Designing a minibinder against a tRNA methyltransferase

The surface we are looking at has two characters. On one side, a loop carrying two phenylalanines lies near a helix bearing a tyrosine and a tryptophan. On the other, arginines mingle with a pair of leucines. It belongs to tRNA (guanine-N(7)-)-methyltransferase from Verrucomicrobiota, and our binder is a helical protein of 85 residues. Every structure here is computed, and every judgment about binding comes from those models rather than from measurement.

Here is the target sequence, possibly one domain of the enzyme: MINPAFIPDDFFKVLAPSDIFGADGPFEVDLGCGDGGFLLQMAAHYPERRFLGIERLLGRVRGVCSRAAVRGLDNVKVFRVESRYFLEWMMQPGCISRLHYLCPDPWPKERHHKNRLVQEDFLPVLHRSLSDGGEFLFKTDHEGYFLWVLDHVARSGLFSRASWDEDEFFYPRTDFQLQWEAMRKPIYRARFIKLQKV

And here is the starting binder: DDDMSEEERKRLYKQLMSMIKKLLKMLKEEDNEEDYKIAKQAEKRLLESGLDPKKLKNIEFLLDNTQDALQKEIDEDEDDDDDDD

Co-folded model of the target and the binder:
């Protein structure tokens, strides 16, 4: 019986890929997987890849797990945890081949910018978490946050920006993106590749 | 942050223990065994921490995020500063 829910025995111990998936090797992460629309489509399309959805709200996690079970997907796990805590405190370095961060809350008011995940001190955490050649793929509906991310990533010196043509590879649009684009509003995207340590 | 004074470490310890006790009380009444487990594990680690600042910050981060997620699931509105941009 497929059970996509991952519940660690100890939230204070570092996890290896085998603790999550039962086998070593890299996997992809969807930070804030929401209802699982993107996560589950990726898992269905790439059955030889492994996908971990990160989501902190219990109702959302339960929904994604139910949908994954109905679809019979055996290459997806869902972990209820905050994104920064997962990457900084729980994940063995160098295990994530692609990290997806799609249309997060932009925190548009200046007093809330501290709530944005992408901060100067987050980028080394992200860099450490990615495997060699690993990628950070970002989409947002908010131009201010997009420019913020570009600026922070560039100033870190830890990534190079790669091209990302929308049809380059299978990358399903979230329900949010589809609705947003139906209103003729843009989605900004950037693809970053981990640079080797200097 | 390695710069926490002994007084700051003791203050944080007390704050975290108070938060843990509130969470354990609240979570006993809900169908949320996972967050209850988190609070119990945090309690054990706090008692064993020896006021080590890295351990205290780890516990704080996990508990703050757990509490925030629970609050979001309880609240009907987040109207504090939701402007019509």
């Amino acid at each position: 019986m497929i059970n996509p829910a991952f519940i660690p025995d100890d939230f204070f111990k570092v996890l290896a890929p085998s603790d999550i998936f039962g086998a070593d090797g890299p996997f992809e992460v969807d930070l804030g997987c929401g209802d699982g629309g993107f996560l589950l489509q990726m898992a269905a399309h790439y059955p030889e890849r492994r996908f971990l959805g990160i989501e902190r709200l219990l109702g959302r996690v339960r929904g994604v797990c139910s949908r994954a079970a109905v679809r019979g997907l055996d290459n997806v796990k869902v972990f209820r945890v905050e994104s920064r805590y997962f990457l900084e405190w729980m994940m063995q370095p160098g295990c994530i081949s692609r990290l997806h961060y799609l249309c997060p809350d932009p925190w548009p008011k200046e007093r809330h910018h501290k709530n944005r995940l992408v901060q100067e001190d987050f980028l080394p955490v992200l860099h450490r978490s990615l495997s060699d050649g690993g990628e950070f793929l970002f989409k947002t509906d908010h131009e201010g946050y997009f420019l913020w991310v570009l600026d922070h990533v560039a100033r870190s010196g830890l990534f190079s920006r790669a091209s990302w043509d929308e049809d380059e590879f299978f990358y399903p649009r979230t329900d949010f993106q589809l609705q947003w684009e139906a209103m003729r509003k843009p989605i900004y995207r950037a693809r970053f590749i981990k640079l080797q340590k200097v | 942050d390695d710069d926490m004074s002994e007084e700051e470490r003791k203050r944080l310890y007390k704050q975290l223990m108070s938060m843990i006790k509130k969470l354990l009380k609240m979570l006993k009444e809900e169908d949320n065994e996972e967050d209850y487990k988190i609070a119990k594990q945090a309690e054990k680690r706090l008692l064993e921490s020896g006021l080590d600042p890295k351990k205290l910050k780890n516990i704080e981060f996990l508990l703050d995020n757990t509490q925030d997620a629970l609050q979001k699931e309880i609240d009907e509105d987040e109207d504090d500063d939701d402007d019509d941009d």

The binder's second and third helices cover the target's aromatic patch, F11, F12, Y85 and W89, and reach across to its R56 and R80. Each change is made in the binder and compared with the baseline, the best design so far.

We begin with R45G, which is predicted to bind more loosely than the baseline. The arginine, in helix 2, forms a salt bridge with target D10 and rests against target F12. Glycine keeps neither contact, and a new one between binder K54 and target W89 does not make up the difference. Glycine also tends to destabilize helices, which may add to the cost.

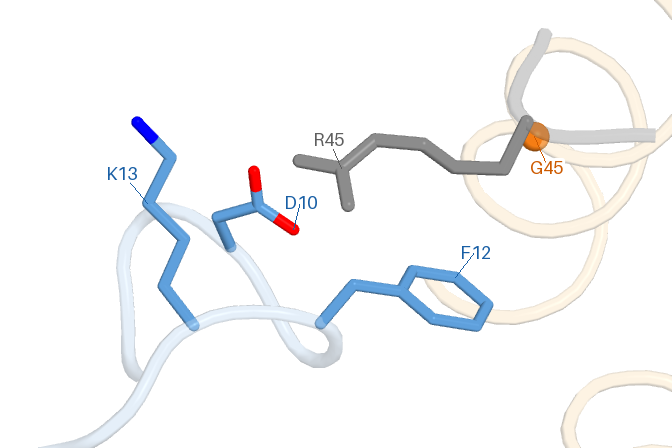
R45G near target D10, F12 and K13, with the old side chain in gray, the new in orange and target residues in blue. Each close-up shows one of several predicted models, with close polar atoms joined by dashes; the text counts only contacts that most of the models share.

For Q41L, the predicted verdict is a severely impaired binder. This helix 2 glutamine hydrogen-bonds to the backbone of target D9 and F11 while lying against F12. With leucine, the model finds no reliable placement for the binder. Leucine's side chain cannot make hydrogen bonds, so I infer that the amide anchors the binder to this loop.

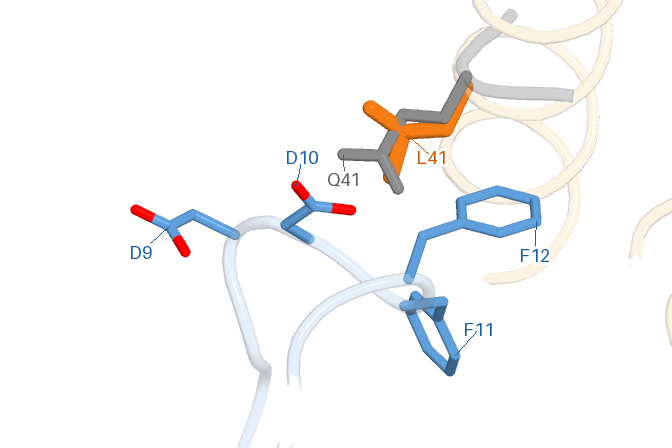
Q41L with target D9, D10, F11 and F12.

With F61H, predicted binding is better than the baseline's. In helix 3, the phenylalanine sits against target R84, Y85 and W89. Histidine keeps all three and adds a hydrogen bond to W89, so a polar ring seems to suit this spot. Nearby, binder K54 reaches target W89, binder L62 reaches target F11, and binder N65 hydrogen-bonds to target E82, although binder D31 loses its bond to target R62. We carry F61H forward.

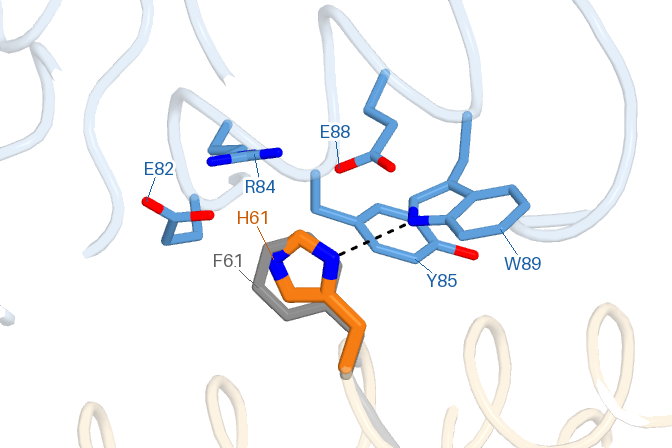
F61H with target E82, R84, Y85, E88 and W89.

Next is D35Q/K37N, predicted to be indistinguishable from the baseline. Both sit in helix 2. The aspartate pairs with target R56 and R80, whereas glutamine only grazes R80; position 37 has no lasting contact either way. Binder H61 gains a hydrogen bond to target E82, which may offset the lost salt bridges. The baseline stands.

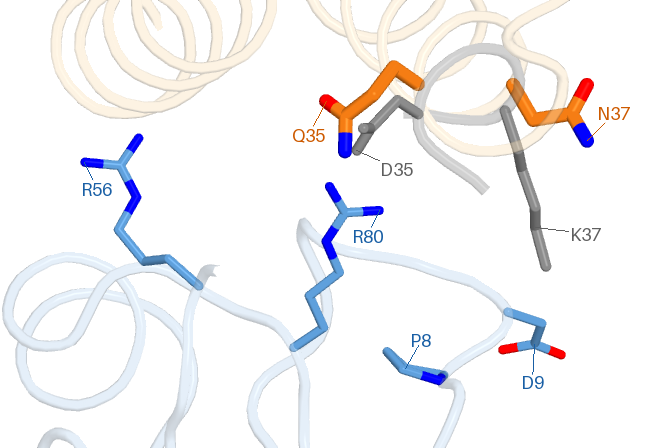
D35Q/K37N with target P8, D9, R56 and R80.

E73K gives us a binder predicted to be impaired. The helix 3 glutamate touches target L57, hydrogen-bonds to the backbone of L58 and forms a salt bridge with R80. Lysine does none of this, and binder E76 also loses its salt bridge with target R60. New contacts with target W107 and K109 do not compensate. An acid appears to suit this arginine-rich region.

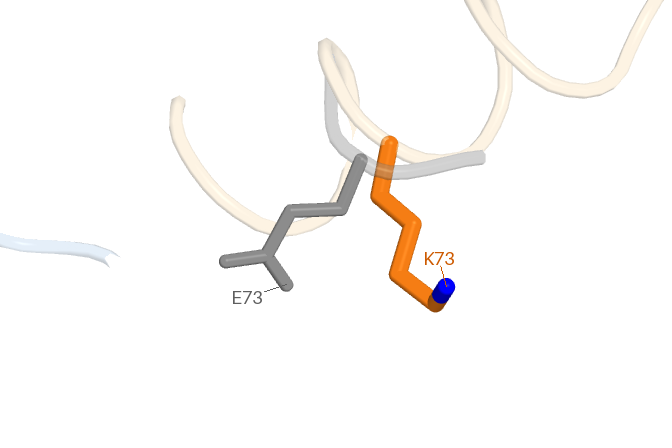
E73K, with the old binder laid onto the new pose and no target residue near enough to draw.

After N58I/K72A, both in helix 3, modelled binding is on par with the baseline, so we leave the pair behind. Asparagine 58 lies against target F12 and W89 and hydrogen-bonds to Y85. Isoleucine gives up that bond but touches all three rings, plausibly an even trade. Position 72 only brushes the target, as either lysine or alanine.

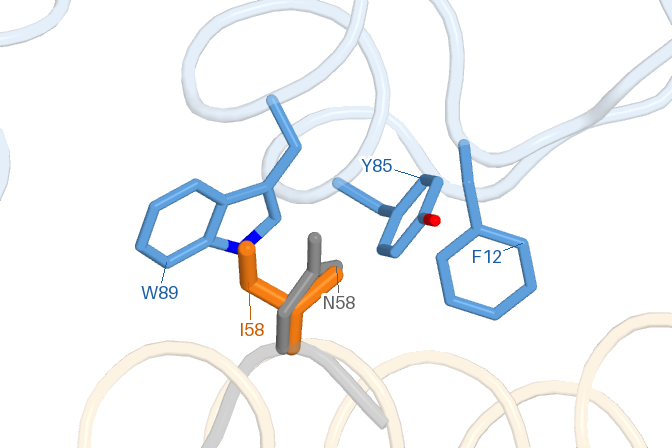
N58I with target F12, Y85 and W89.

Now K37H/L62I, which is expected to bind much as the baseline does and is not kept. Histidine 37 makes just a glancing contact with target D9, where lysine had nothing steady. In helix 3, isoleucine 62 meets the same target residues as leucine, F11, F12 and Y85. An aliphatic side chain of equal size seems to fit equally well.

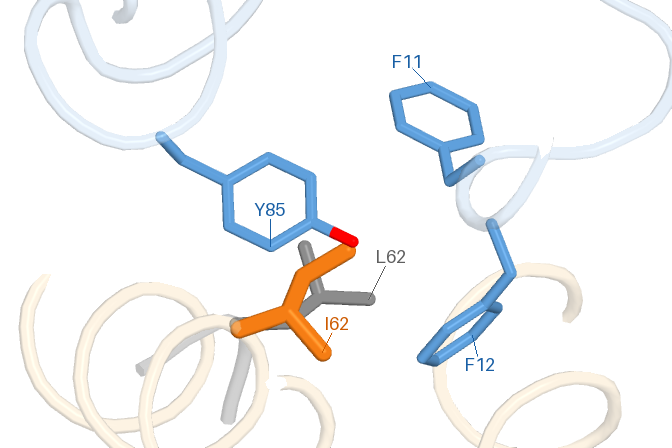
L62I with target F11, F12 and Y85.

For N32D, the prediction is an improved binder. This asparagine, in the loop before helix 2, hardly reaches target R80. Aspartate has nearly the same shape but carries a negative charge, and it forms a salt bridge with that arginine, the likely source of the gain. Meanwhile, binder H61 takes over from N65 in hydrogen-bonding to target E82. N32D joins F61H in the baseline.

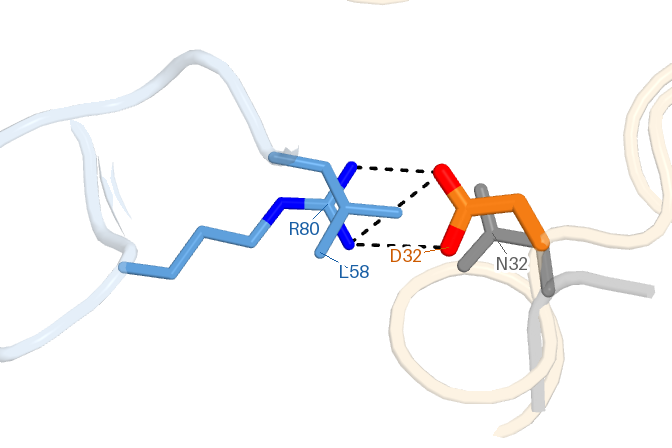
N32D with target L58 and R80.

With D80A, expected binding matches the baseline, which stays as it is. This is the binder's position 80, in helix 4, and neither aspartate nor alanine holds any contact with the target. The charge here seems too remote to matter.

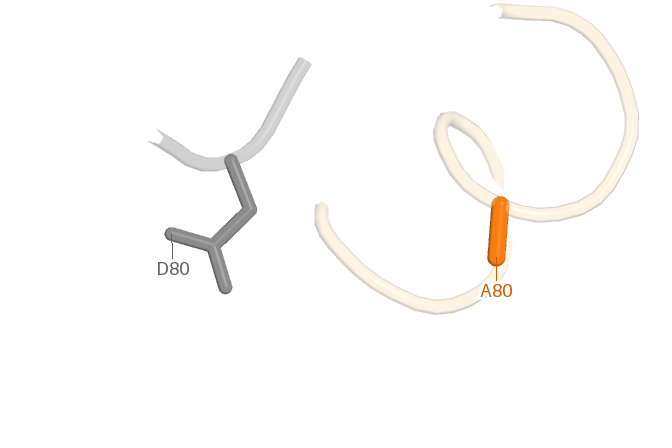
D80A, with the old binder laid onto the new pose and no target residue within drawing range.

R45E is predicted to be no tighter and no looser than the baseline, and we do not keep it. Reversing the charge removes the salt bridge with target D10, yet glutamate still leans on target F12. Set beside the glycine result, this suggests that position 45 needs a side chain that covers the ring or supports the helix more than it needs a positive charge.

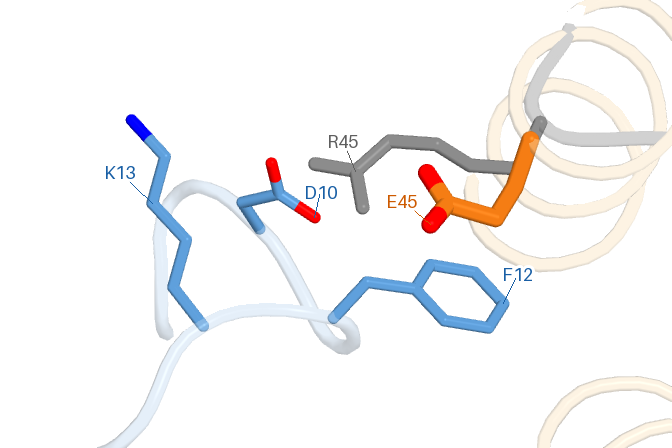
R45E with target D10, F12 and K13.

The computed verdict on T66I/K72E is an impaired binder. Both lie in helix 3. Position 66 skims target R56 before and after, and position 72 stays against target L57. Binder H61 does lose its hydrogen bond to target E82, but the local contacts do not explain the result, and we cannot say which change is responsible.

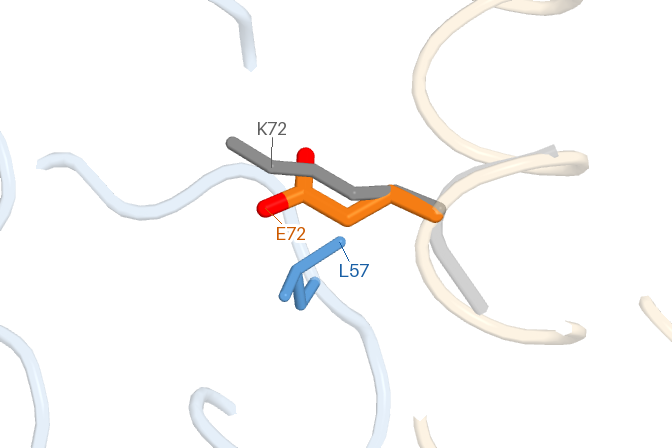
K72E with target L57.

After I59R, predicted binding is far worse than the baseline's. The isoleucine, in helix 3, is one of several binder side chains surrounding target F12. With arginine, no dependable arrangement of the complex emerges. A long, charged group is presumably hard to accommodate where a compact hydrocarbon meets an aromatic ring.

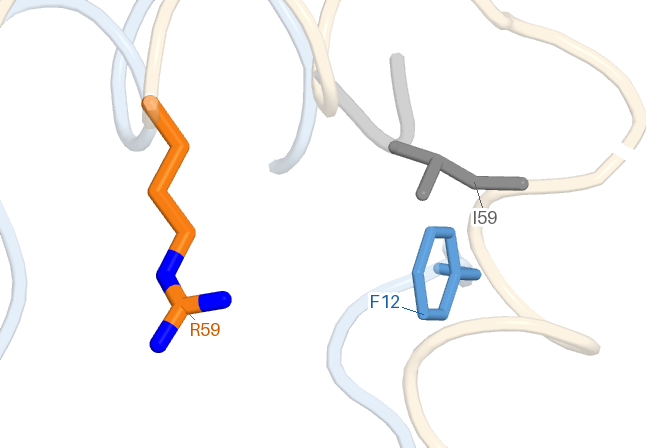
I59R beside target F12, with the variant laid onto the earlier design's pose.

Then N58Y, modelled as much looser than the baseline. Tyrosine still touches target F12 and W89 but loses asparagine's hydrogen bond to Y85. That loss alone is an unconvincing explanation, since the design with isoleucine also lacks the bond and holds its ground. More likely, a bulky ring fits poorly among the target's own rings.

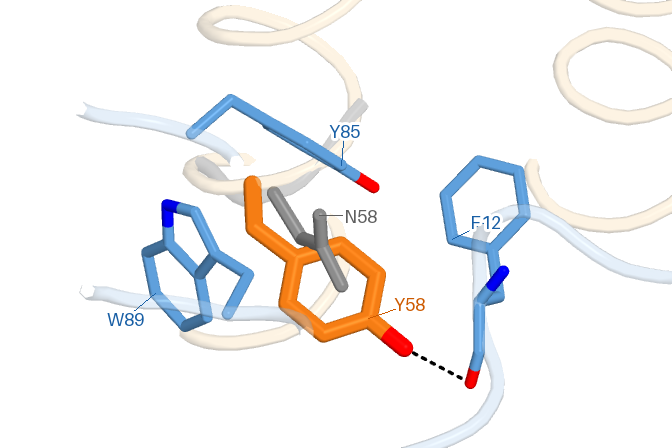
N58Y with target F12, Y85 and W89.

For H61F, the models report a greatly impaired binder. In this baseline, histidine hydrogen-bonds to target E82 and W89 and lies against R84, Y85 and W89. Restoring phenylalanine leaves only the contacts with R84 and Y85. We have now seen this swap in both directions, and both point to the value of histidine's ring nitrogens.

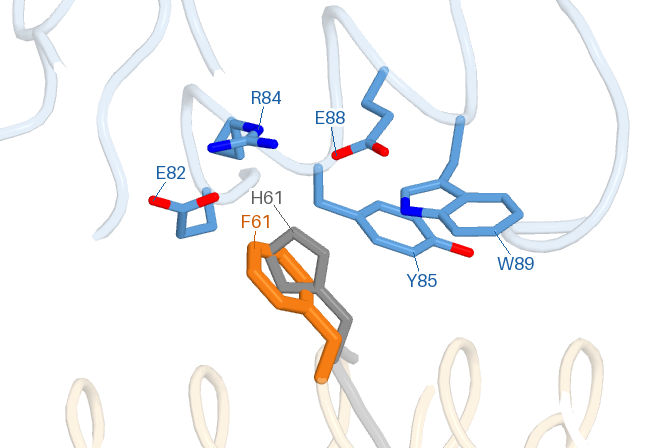
H61F with target E82, R84, Y85, E88 and W89.

With L62F, modelled binding falls far below the baseline. Leucine meets target F11, F12 and Y85, but phenylalanine misses F11 and the whole binder shifts. Binder N58 comes off target F12, and binder H61 leaves target E82 and R84 for E88. Since isoleucine is tolerated, I read this as a space too tight for a ring.

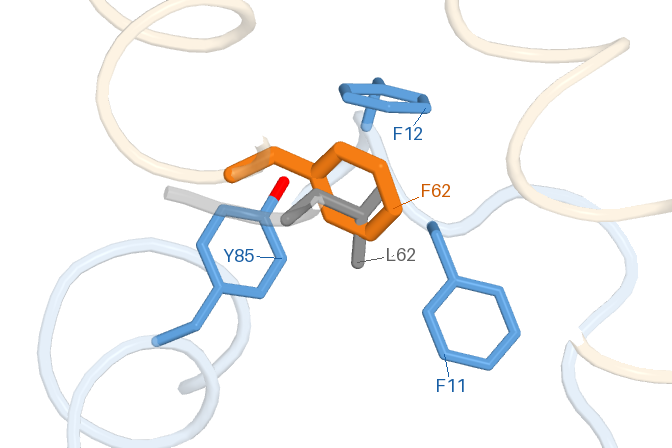
L62F with target F11, F12 and Y85.

E73V/D85N is predicted to bind far more weakly than the baseline. Valine loses all of glutamate's contacts, with target L57, L58 and R80, and the binder changes position. Binder residue 85, at the end of the chain, has no stable contact in either form. The lysine result makes position 73 the likelier cause, though this pair cannot prove it.

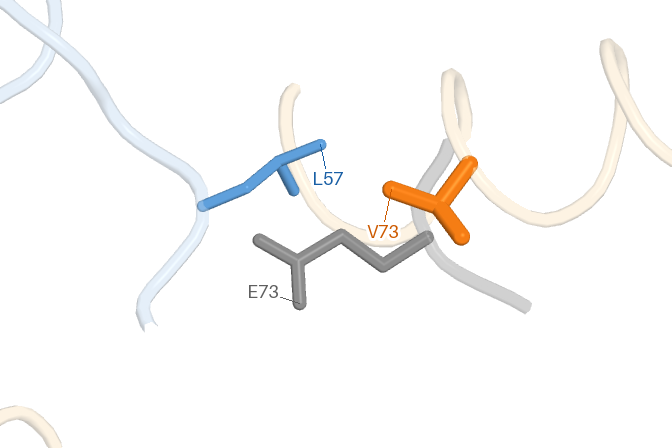
E73V beside target L57, with the old binder laid onto the new pose.

For I38V/N58Q, the predicted verdict is an improved binder. In helix 2, the smaller valine keeps isoleucine's contact with target F11. In helix 3, glutamine retains asparagine's contacts with target F12 and W89 and its hydrogen bond to Y85, and now also rests against that tyrosine. The extra methylene may improve the fit, but neither change is tested alone, so the credit belongs to the pair. Both are carried forward.

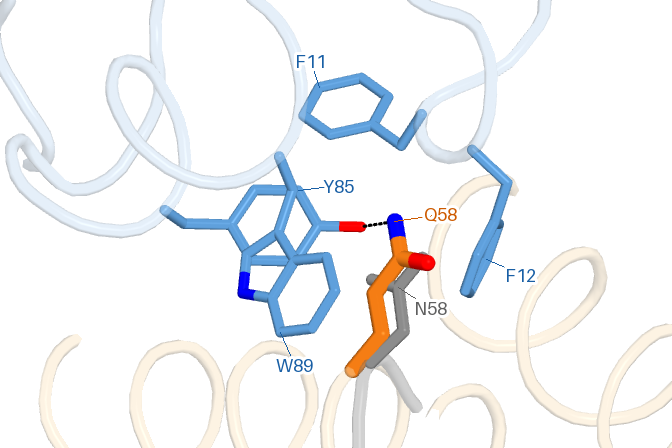
N58Q with target F11, F12, Y85 and W89.

That brings us to the best design, N32D/I38V/N58Q/F61H. It is predicted to bind far better than the starting design, and its interface is modelled with confidence.

Its sequence is: DDDMSEEERKRLYKQLMSMIKKLLKMLKEEDDEEDYKVAKQAEKRLLESGLDPKKLKQIEHLLDNTQDALQKEIDEDEDDDDDDD

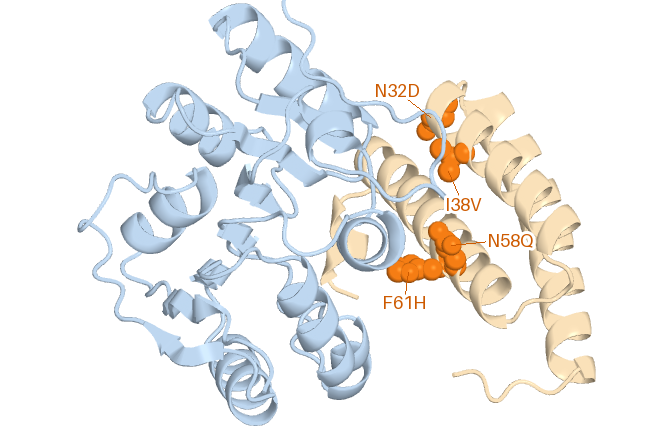
The whole final complex, with the target in pale blue, the binder in pale orange and side chains that differ from the start as orange spheres.

So what does this target want? At its aromatic patch, the predictions favor close-fitting, moderately sized binder side chains: isoleucine at 59, leucine or isoleucine at 62, and glutamine at 58 together with valine at 38. They also favor well-placed hydrogen bonds, from Q41 to the backbone of the target's loop and from H61 to target E82 and W89. Position 45 does well with a long side chain against target F12, and either charge serves.

Toward the target's arginines, the predictions favor acids, especially D32 facing target R80 and E73 at the backbone of target L58, though the salt bridges of binder D35 appear replaceable. They argue against large rings at binder positions 58 and 62, arginine at 59, glycine at 45, and any change that strips the hydrogen bonds from 41, 61 or 73.